Student: The target is a restriction endonuclease from an Archaeoglobi archaeon: MWQKFERFIEEIFSHHGYETIVHHVFFYRARRYEVDVLAVRDERVFAVDCKFYQNHWYRRSKIRGEAKRHSRRCEALSEKLGKRVIPLLVTLIEEDILMEEGCIIISHEKLNDFLLNAEIYLEELGVIF

The starting design is a 63-residue minibinder: MSRRRELTAAEVIRIYEELSRAARRGESGRRAAIRFFERLKRRARMSRTVRTLVDIMIALLED

Predicted structure:
């Protein structure tokens, strides 16, 4: 079920010219991390966390907590890779585009528009200049 | 001897999936996978995307 959502997200990235790697585990300073999707085009790298929450009632603070955790994960990944990694948390439930401690939170329904206009959104969010 | 040809993203991803399975089984497989990709970086032509992928793959296999 949730693997189907992840594959759908991967396909959206592919439509925008990204190459993807799924379900990867890495270690950094004796800590284990897992990344759902890495999407790469040229030097641009997104690390994507896919949250398959089916219920609207779950709290917004939980999503923000997951985004904060993902931001920390991507800081570790960026240091390990020596490359900038843009953290993205993609949700099933529709939400406005948000930012939590450097992690971009976006619903799957808005992902296509986000990637189509990535330079504009990333600049507005202060991720690139 | 083959002529220089560009390594594709599909090729490196397929190799990575194969070597990751071996790497999950033990340290020797992990180290062999890293050495393989390091040799690829020295010997093959790569687009910017493929080079980024291989750099990521090596880093993900570390530790």
């Amino acid at each position: 079920m949730w693997q189907k959502f992840e594959r759908f997200i991967e396909e959206i990235f592919s439509h925008h010219g990204y190459e993807t790697i799924v379900h990867h585990v890495f270690f950094y300073r004796a800590r284990r991390y897992e990344v759902d999707v890495l999407a790469v085009r040229d030097e641009r790298v997104f690390a994507v966390d896919c949250k398959f929450y089916q219920n609207h009632w779950y709290r917004r603070s939980k999503i923000r907590g997951e985004a904060k955790r993902h931001s920390r994960r991507c800081e570790a990944l960026s240091e390990k890779l020596g490359k900038r990694v843009i953290p993205l948390l993609v949700t099933l439930i529709e939400e406005d585009i948000l930012m939590e401690e450097g992690c971009i939170i976006i619903s799957h329904e808005k992902l296509n528009d986000f990637l189509l206009n990535a330079e504009i959104y990333l600049e507005e969010l202060g991720v690139i200049f | 001897m083959s002529r220089r040809r560009e390594l594709t993203a599909a090729e490196v991803i397929r190799i990575y999936e194969e070597l990751s399975r071996a790497a999950r089984r033990g340290e020797s497989g992990r180290r062999a996978a890293i050495r393989f990709f390091e040799r690829l970086k020295r010997r093959a032509r790569m687009s910017r995307t493929v080079r980024t992928l291989v750099d990521i793959m090596i880093a993900l296999l570390e530790d």

Where do they meet?

Tutor: Every structure and outcome here is computed rather than measured. The binder's third helix lies across target strands bearing the hydrophobic Ile21, Val40 and Val45, beside the target's helical Leu81. Around this patch, the target has a polar rim of Glu19, His24, Asp42, Glu43, Lys80 and Lys83. Binder Leu53 and Ile56 cover the middle, Arg48 and Asp55 form salt bridges to the rim, and the first helix adds Ala9 and Tyr16.

Student: Does A44Q compromise recognition of the target?

Tutor: No, predicted recognition improves. Binder position 44 lies in a loop, where neither alanine nor glutamine keeps a steady contact with the target, so the contacts do not explain the gain. This design becomes the parent, the best so far, on which the next step builds.

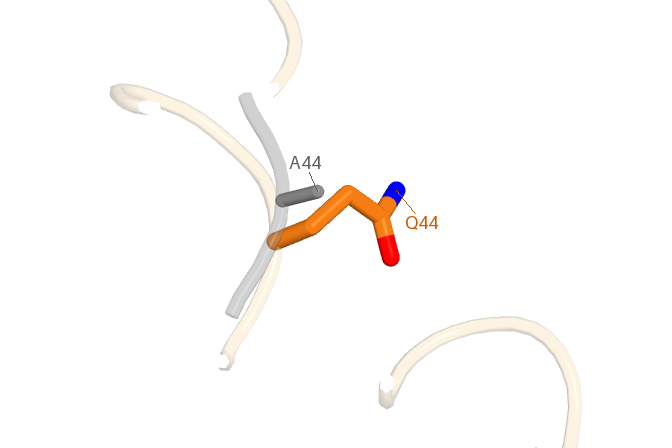
A44Q is shown with the old side chain gray and the new one orange; target residues, blue in close-ups, are too distant to be drawn here. Each close-up shows one of several predicted models, with close polar atoms joined by dashes; the text follows the consensus of the predictions, so the two can differ.

Student: Would R48I+L53A+L60D be a step backward for this binder?

Tutor: Yes, predicted binding worsens greatly, and the binder has no reliable placement. In the parent, Arg48 pairs with target Asp42 and Glu43, Leu53 rests on target Glu19, Ile21 and Val40, and Leu60 grazes a largely hydrophobic surface. Lost salt bridges, reduced packing and a carboxylate near nonpolar groups could each contribute. The parent stays.

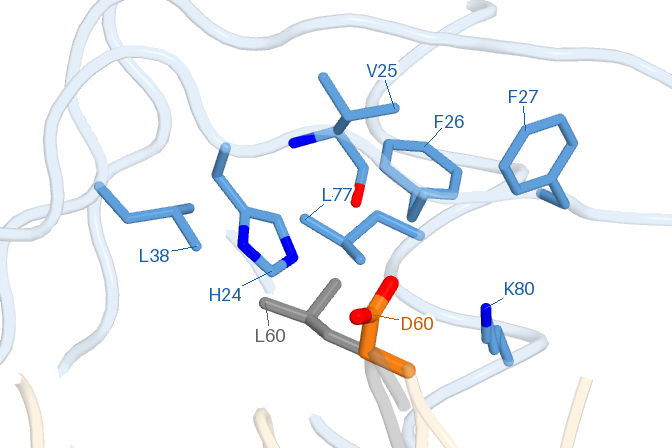
L60D is shown with target His24, Val25, Phe26, Phe27, Leu38, Leu77 and Lys80.

Student: Would you expect A9E to destabilise the complex?

Tutor: Yes, severe destabilisation is expected. Binder Ala9 sits against target Glu19, whereas the variant has no dependable docking position. Glutamate probably brings both excess bulk and a repelling negative charge, so Ala9 is retained.

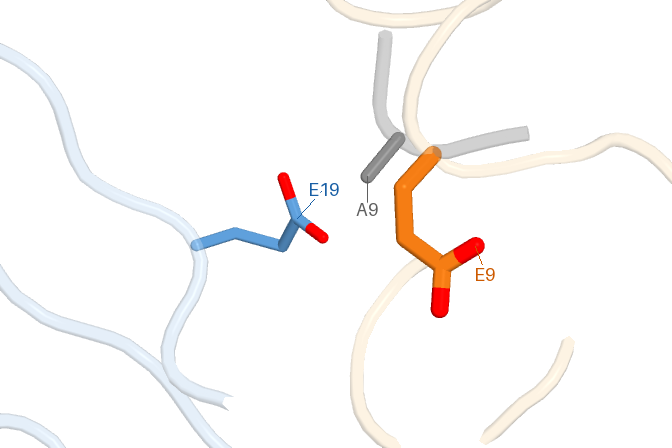
A9E is shown with target Glu19.

Student: Is it true that D63N would leave binding unaffected?

Tutor: No, predicted binding rises. The binder's terminal Asp63 only brushes target Lys80, and Asn63 brushes target Phe27 as well. Elsewhere, binder Leu60 settles against target Phe26, while binder Thr52 leaves target Lys83. Removing a charge may let the helix end sit better, though such faint contacts are thin evidence. D63N joins A44Q in the parent.

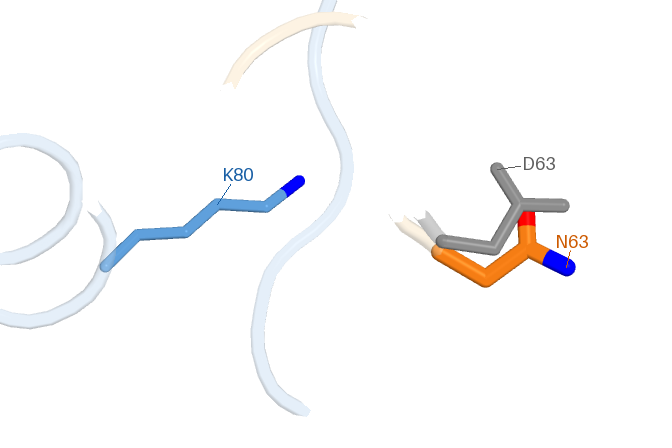
D63N is shown with target Lys80.

Student: Rate L53M: helps, hurts, or neutral?

Tutor: It hurts predicted binding. In this parent, Leu53 contacts target Glu19 and Val40. Methionine also reaches target Ile21, but binder Ile13 loses that same partner, and binder Asp55 loses its packing against target Lys83. The longer, more flexible side chain may disturb its neighbours. Leu53 stays.

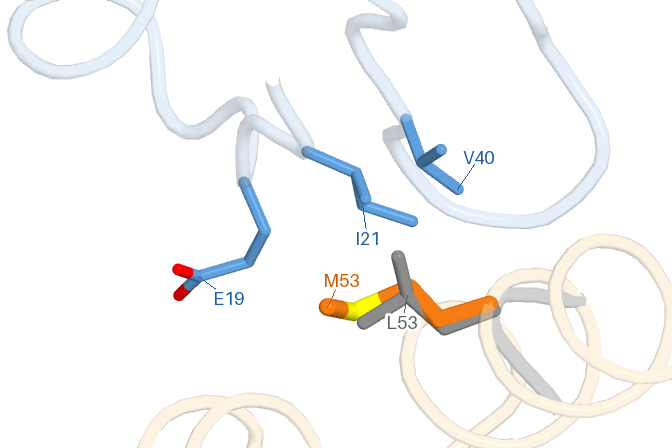
L53M is shown with target Glu19, Ile21 and Val40.

Student: Does T49R+A59D+L60Y compromise recognition?

Tutor: Yes, predicted recognition is badly compromised, with no trustworthy bound arrangement. Binder Thr49 normally fits against target Glu19 and Val40 and hydrogen bonds to the target backbone at Asp42. Binder Ala59 meets target Leu81, and binder Leu60 meets target His24 and Phe26. Larger residues may crowd these places, and aspartate is a poor partner for leucine, but the effects cannot be separated. None is kept.

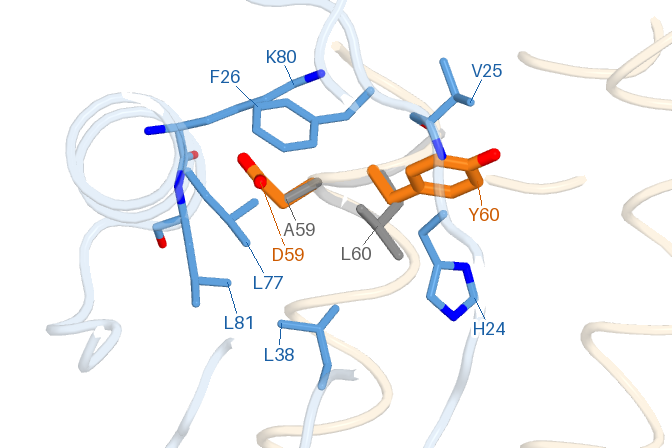
L60Y and A59D are laid onto the parent's pose, with target residues including His24, Phe26, Lys80 and Leu81.

Student: Would I13L+A59L+E62K set the binder back?

Tutor: Yes, modelled binding worsens sharply, and the new contacts are uncertain. The parent's Ile13 leans on target Ile21, while its Ala59 and Glu62 make backbone hydrogen bonds to target Lys80. Leucine may be too large at 59, or the new lysine may be repelled by target Lys80, but neither is tested alone. The parent is unchanged.

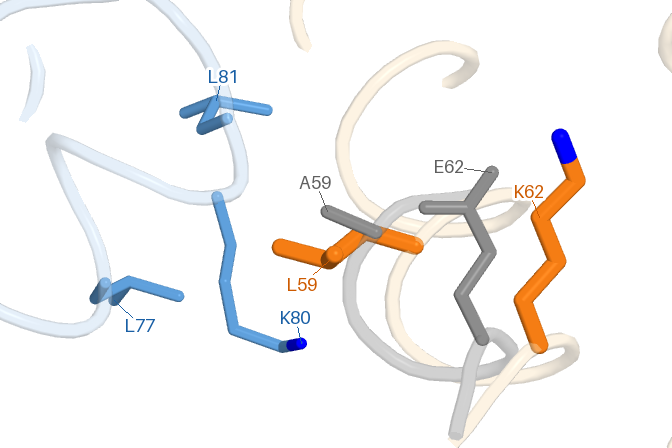
A59L and E62K are shown with target Leu77, Lys80 and Leu81.

Student: Would you expect M57R to destabilise the complex?

Tutor: Yes, the computed complex is much less stable. Binder Met57, on the third helix, skims target Ile21, and arginine skims both Ile21 and His24. Binder Tyr16 loses its hydrogen bond and packing with target His24, and binder Ile13 loses target Ile21. Binder Thr52 and Ile56 gain contacts with target Lys83 and Leu38, respectively. In these surroundings, arginine seems to loosen the first helix's hold. The parent keeps Met57.

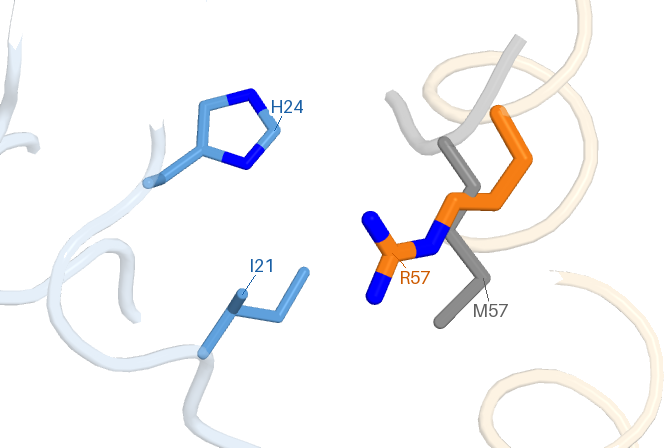
M57R is shown with target Ile21 and His24.

Student: Is it true that L53K+I56V+E62Q would make no difference?

Tutor: No, predicted binding drops steeply, and no convincing complex emerges. The parent's Leu53 covers target Val40, and its Ile56 covers target Val45 and Leu81. Adding a charge and shortening a side chain over this hydrophobic centre probably costs more than replacing Glu62, which bonds through its backbone, though that is an inference. All three are dropped.

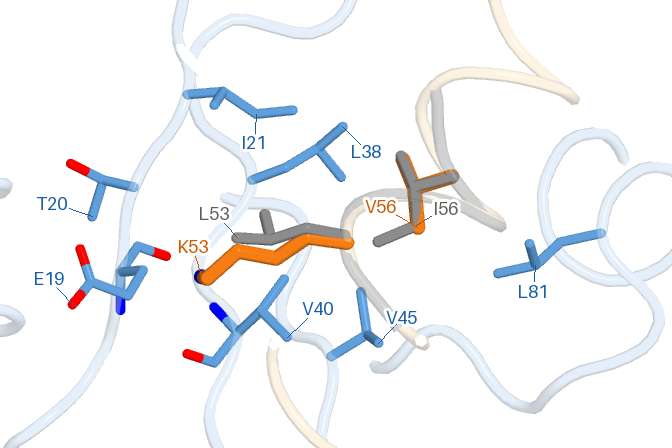
I56V and L53K are laid onto the parent's pose, with target residues including Ile21, Val40, Val45 and Leu81.

Student: How does I13H rate: helpful, harmful or neutral?

Tutor: About neutral in the prediction. Binder position 13 trades packing against target Ile21 for a hydrogen bond to target Glu19. Binder Met57 takes up the Ile21 contact and binder Thr52 reaches target Lys83, while binder Leu53 loses target Val40. Gains and losses appear to cancel, and the parent stays.

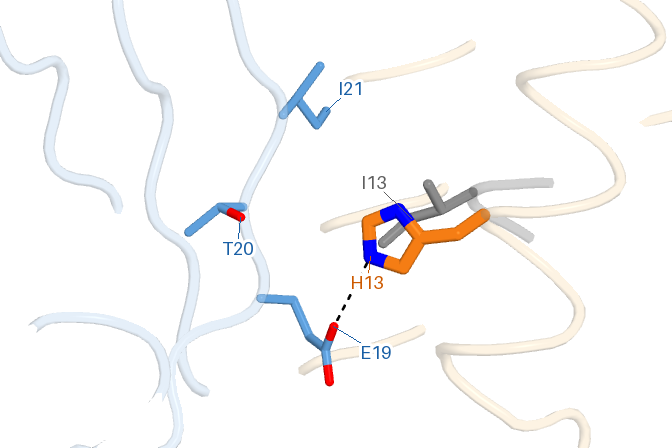
I13H is shown with target Glu19, Thr20 and Ile21.

Student: Does E62I compromise recognition?

Tutor: No, predicted recognition is essentially unaffected. This residue in the binder's tail keeps its backbone hydrogen bond to target Lys80, which needs no particular side chain. Isoleucine adds packing against that lysine without clear benefit, so Glu62 remains.

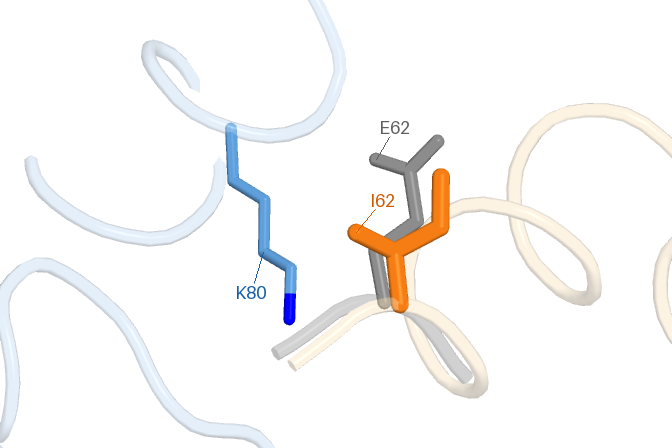
E62I is shown with target Lys80.

Student: Would R48G be a step backward?

Tutor: Yes, computed binding worsens. At the start of the binder's third helix, Arg48 lies against target Asp42 and Glu43 and forms salt bridges with both. Glycine retains only a glancing contact with Asp42. Losing the charge pairing is the likely cost, and glycine may also loosen the helix. Arg48 stays.

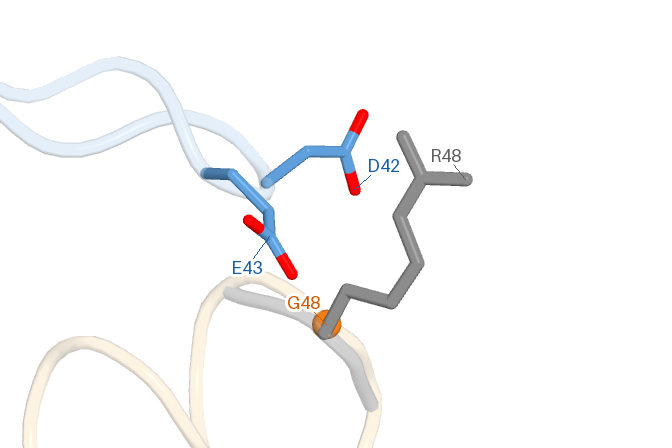
R48G is shown with target Asp42 and Glu43.

Student: Would you expect A9I to make the complex less stable?

Tutor: Yes, far less stable by prediction. Binder Ala9 nestles against target Glu19, but with isoleucine the binder cannot be placed reliably. Since an uncharged replacement fares badly just as glutamate does, limited room is the simplest shared explanation. Alanine is kept.

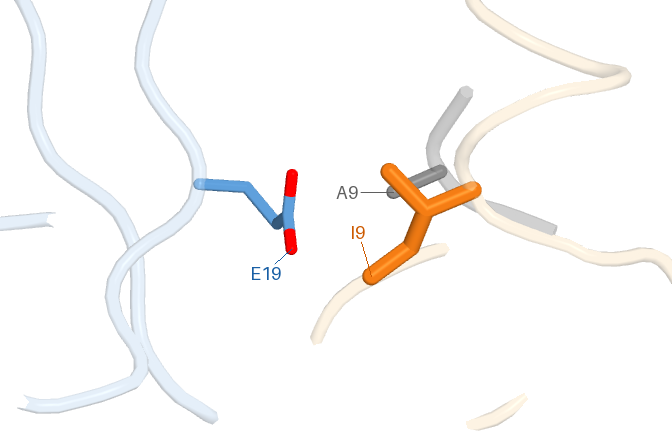
A9I is shown with target Glu19.

Student: Is it true that I13H+M57R+L60A would leave binding unaffected?

Tutor: No, binding is predicted to rise. Binder His13 has no lasting target contact, and Arg57 takes over from Ile13 against target Ile21. Binder Ala60 gives up leucine's packing with target His24 and Phe26, only grazing His24 and Val25. Binder Ile56 gains target Leu38, while binder Tyr16 loses target His24.

Alone, I13H is about neutral and M57R very harmful, so context matters. Perhaps the changes at 13 and 60 make room for arginine's long hydrocarbon stem. All three enter the parent.

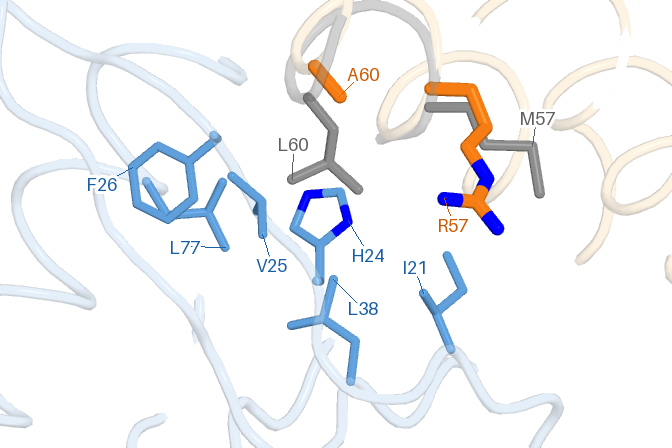
L60A and M57R are shown with target Ile21, His24, Val25, Phe26, Leu38 and Leu77.

Student: Rate A33S+A60L+E62K: helps, hurts, or neutral?

Tutor: It hurts predicted binding greatly. Binder position 33, in the second helix, has no steady target contact either way. Leu60 regains target His24 and Phe26, and Lys62 keeps the backbone bond to target Lys80. Binder Thr52 gains target Lys83, but binder Ala59 loses its backbone bond to Lys80. Bulk at 60 and positive charge at 62 may both unsettle this end, and an effect of Ser33 cannot be excluded. The parent stands.

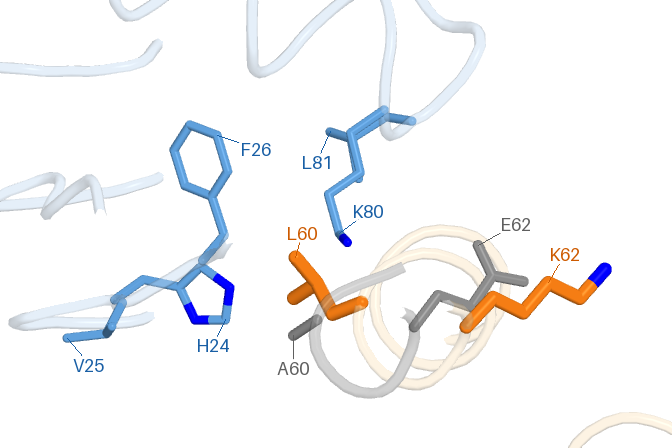
A60L and E62K are shown with target His24, Val25, Phe26, Lys80 and Leu81.

Student: Does A9R+D55Q+A59M compromise recognition?

Tutor: Yes, predicted recognition suffers heavily, leaving no credible binding position. Arginine enlarges binder position 9 beside target Glu19, glutamine removes the charge that pairs with target Lys83, and methionine adds bulk beside target Leu81. This fits a shortage of room at 9 even for a complementary charge, but any of the three could be responsible. None is carried forward.

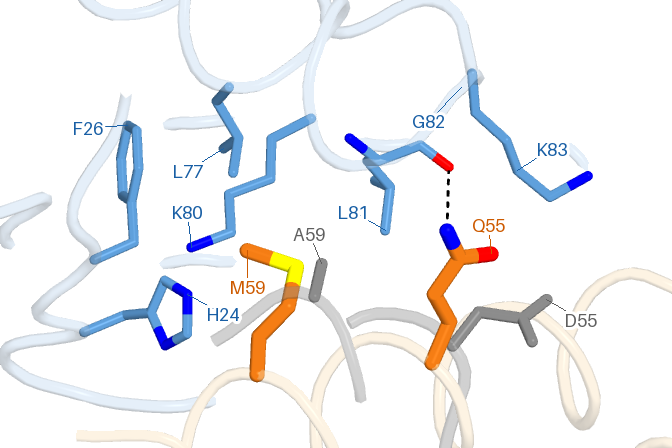
A59M and D55Q are shown with target residues including Lys80, Leu81 and Lys83.

Student: Would A60L alone be a step backward?

Tutor: Yes, predicted binding worsens. Where binder Ala60 lightly meets target His24 and Val25, leucine presses against target His24, Lys80 and Leu81. Again binder Thr52 gains target Lys83, and binder Ala59 loses its backbone bond to target Lys80. This isolates a benefit of alanine in this parent, possibly because it lets the helix end approach closely enough for that bond. Ala60 stays.

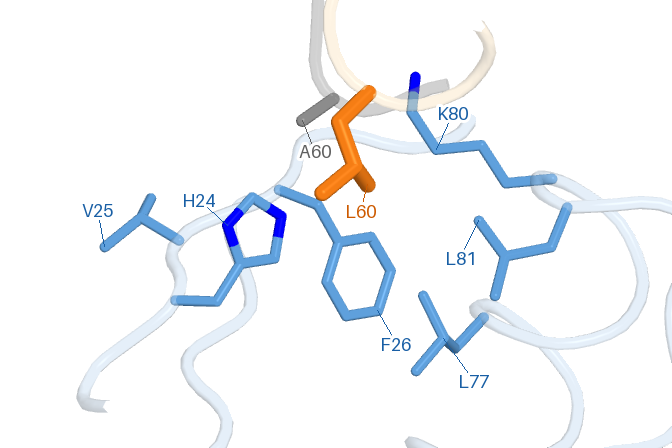
A60L is shown with target His24, Val25, Phe26, Leu77, Lys80 and Leu81.

Student: Which design is best overall?

Tutor: The one carrying I13H+A44Q+M57R+L60A+D63N, predicted to bind far better than the start, with a confidently modelled interface: MSRRRELTAAEVHRIYEELSRAARRGESGRRAAIRFFERLKRRQRMSRTVRTLVDIRIAALEN

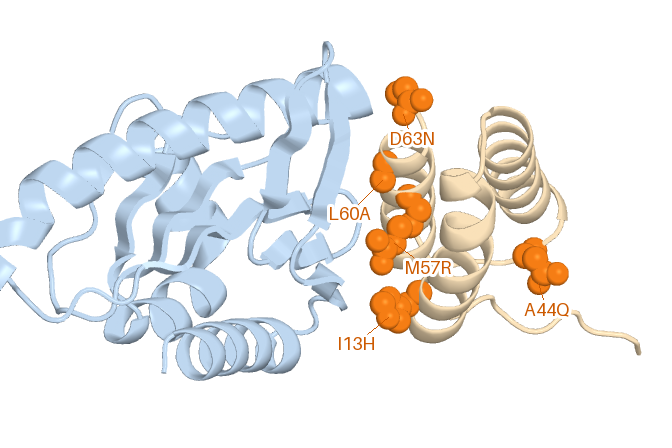
The final complex is shown with the target pale blue, the binder pale orange and the side chains that differ from the start as orange spheres.

Student: What does this target want from a binder?

Tutor: The predictions favour a helix with a hydrophobic middle and complementary charges around it. Binder Leu53 and Ile56 cover target Ile21, Leu38, Val40 and Leu81, with leucine preferred to methionine at 53. Binder Arg48 supplies positive charge for target Asp42 and Glu43, and binder Asp55 supplies negative charge for target Lys83. Binder Thr49 and Thr52 hydrogen bond to the target backbone at Asp42. The case for positions 49, 52, 55 and 56 rests mainly on contacts, since none is replaced alone.

They also favour small residues where the binder approaches closely: alanine at 9, probably at 59, and at 60 when His13 and Arg57 are present. Binder positions 59 and 62 hold target Lys80 through their backbones, and 62 accepts either glutamate or isoleucine. Binder Gln44 and Asn63 help for less evident reasons. The predictions argue against bulk at 9, removing the side chain at 48, introducing Arg57 without its accompanying replacements and, more tentatively, putting charge at the hydrophobic centre or lysine at 62.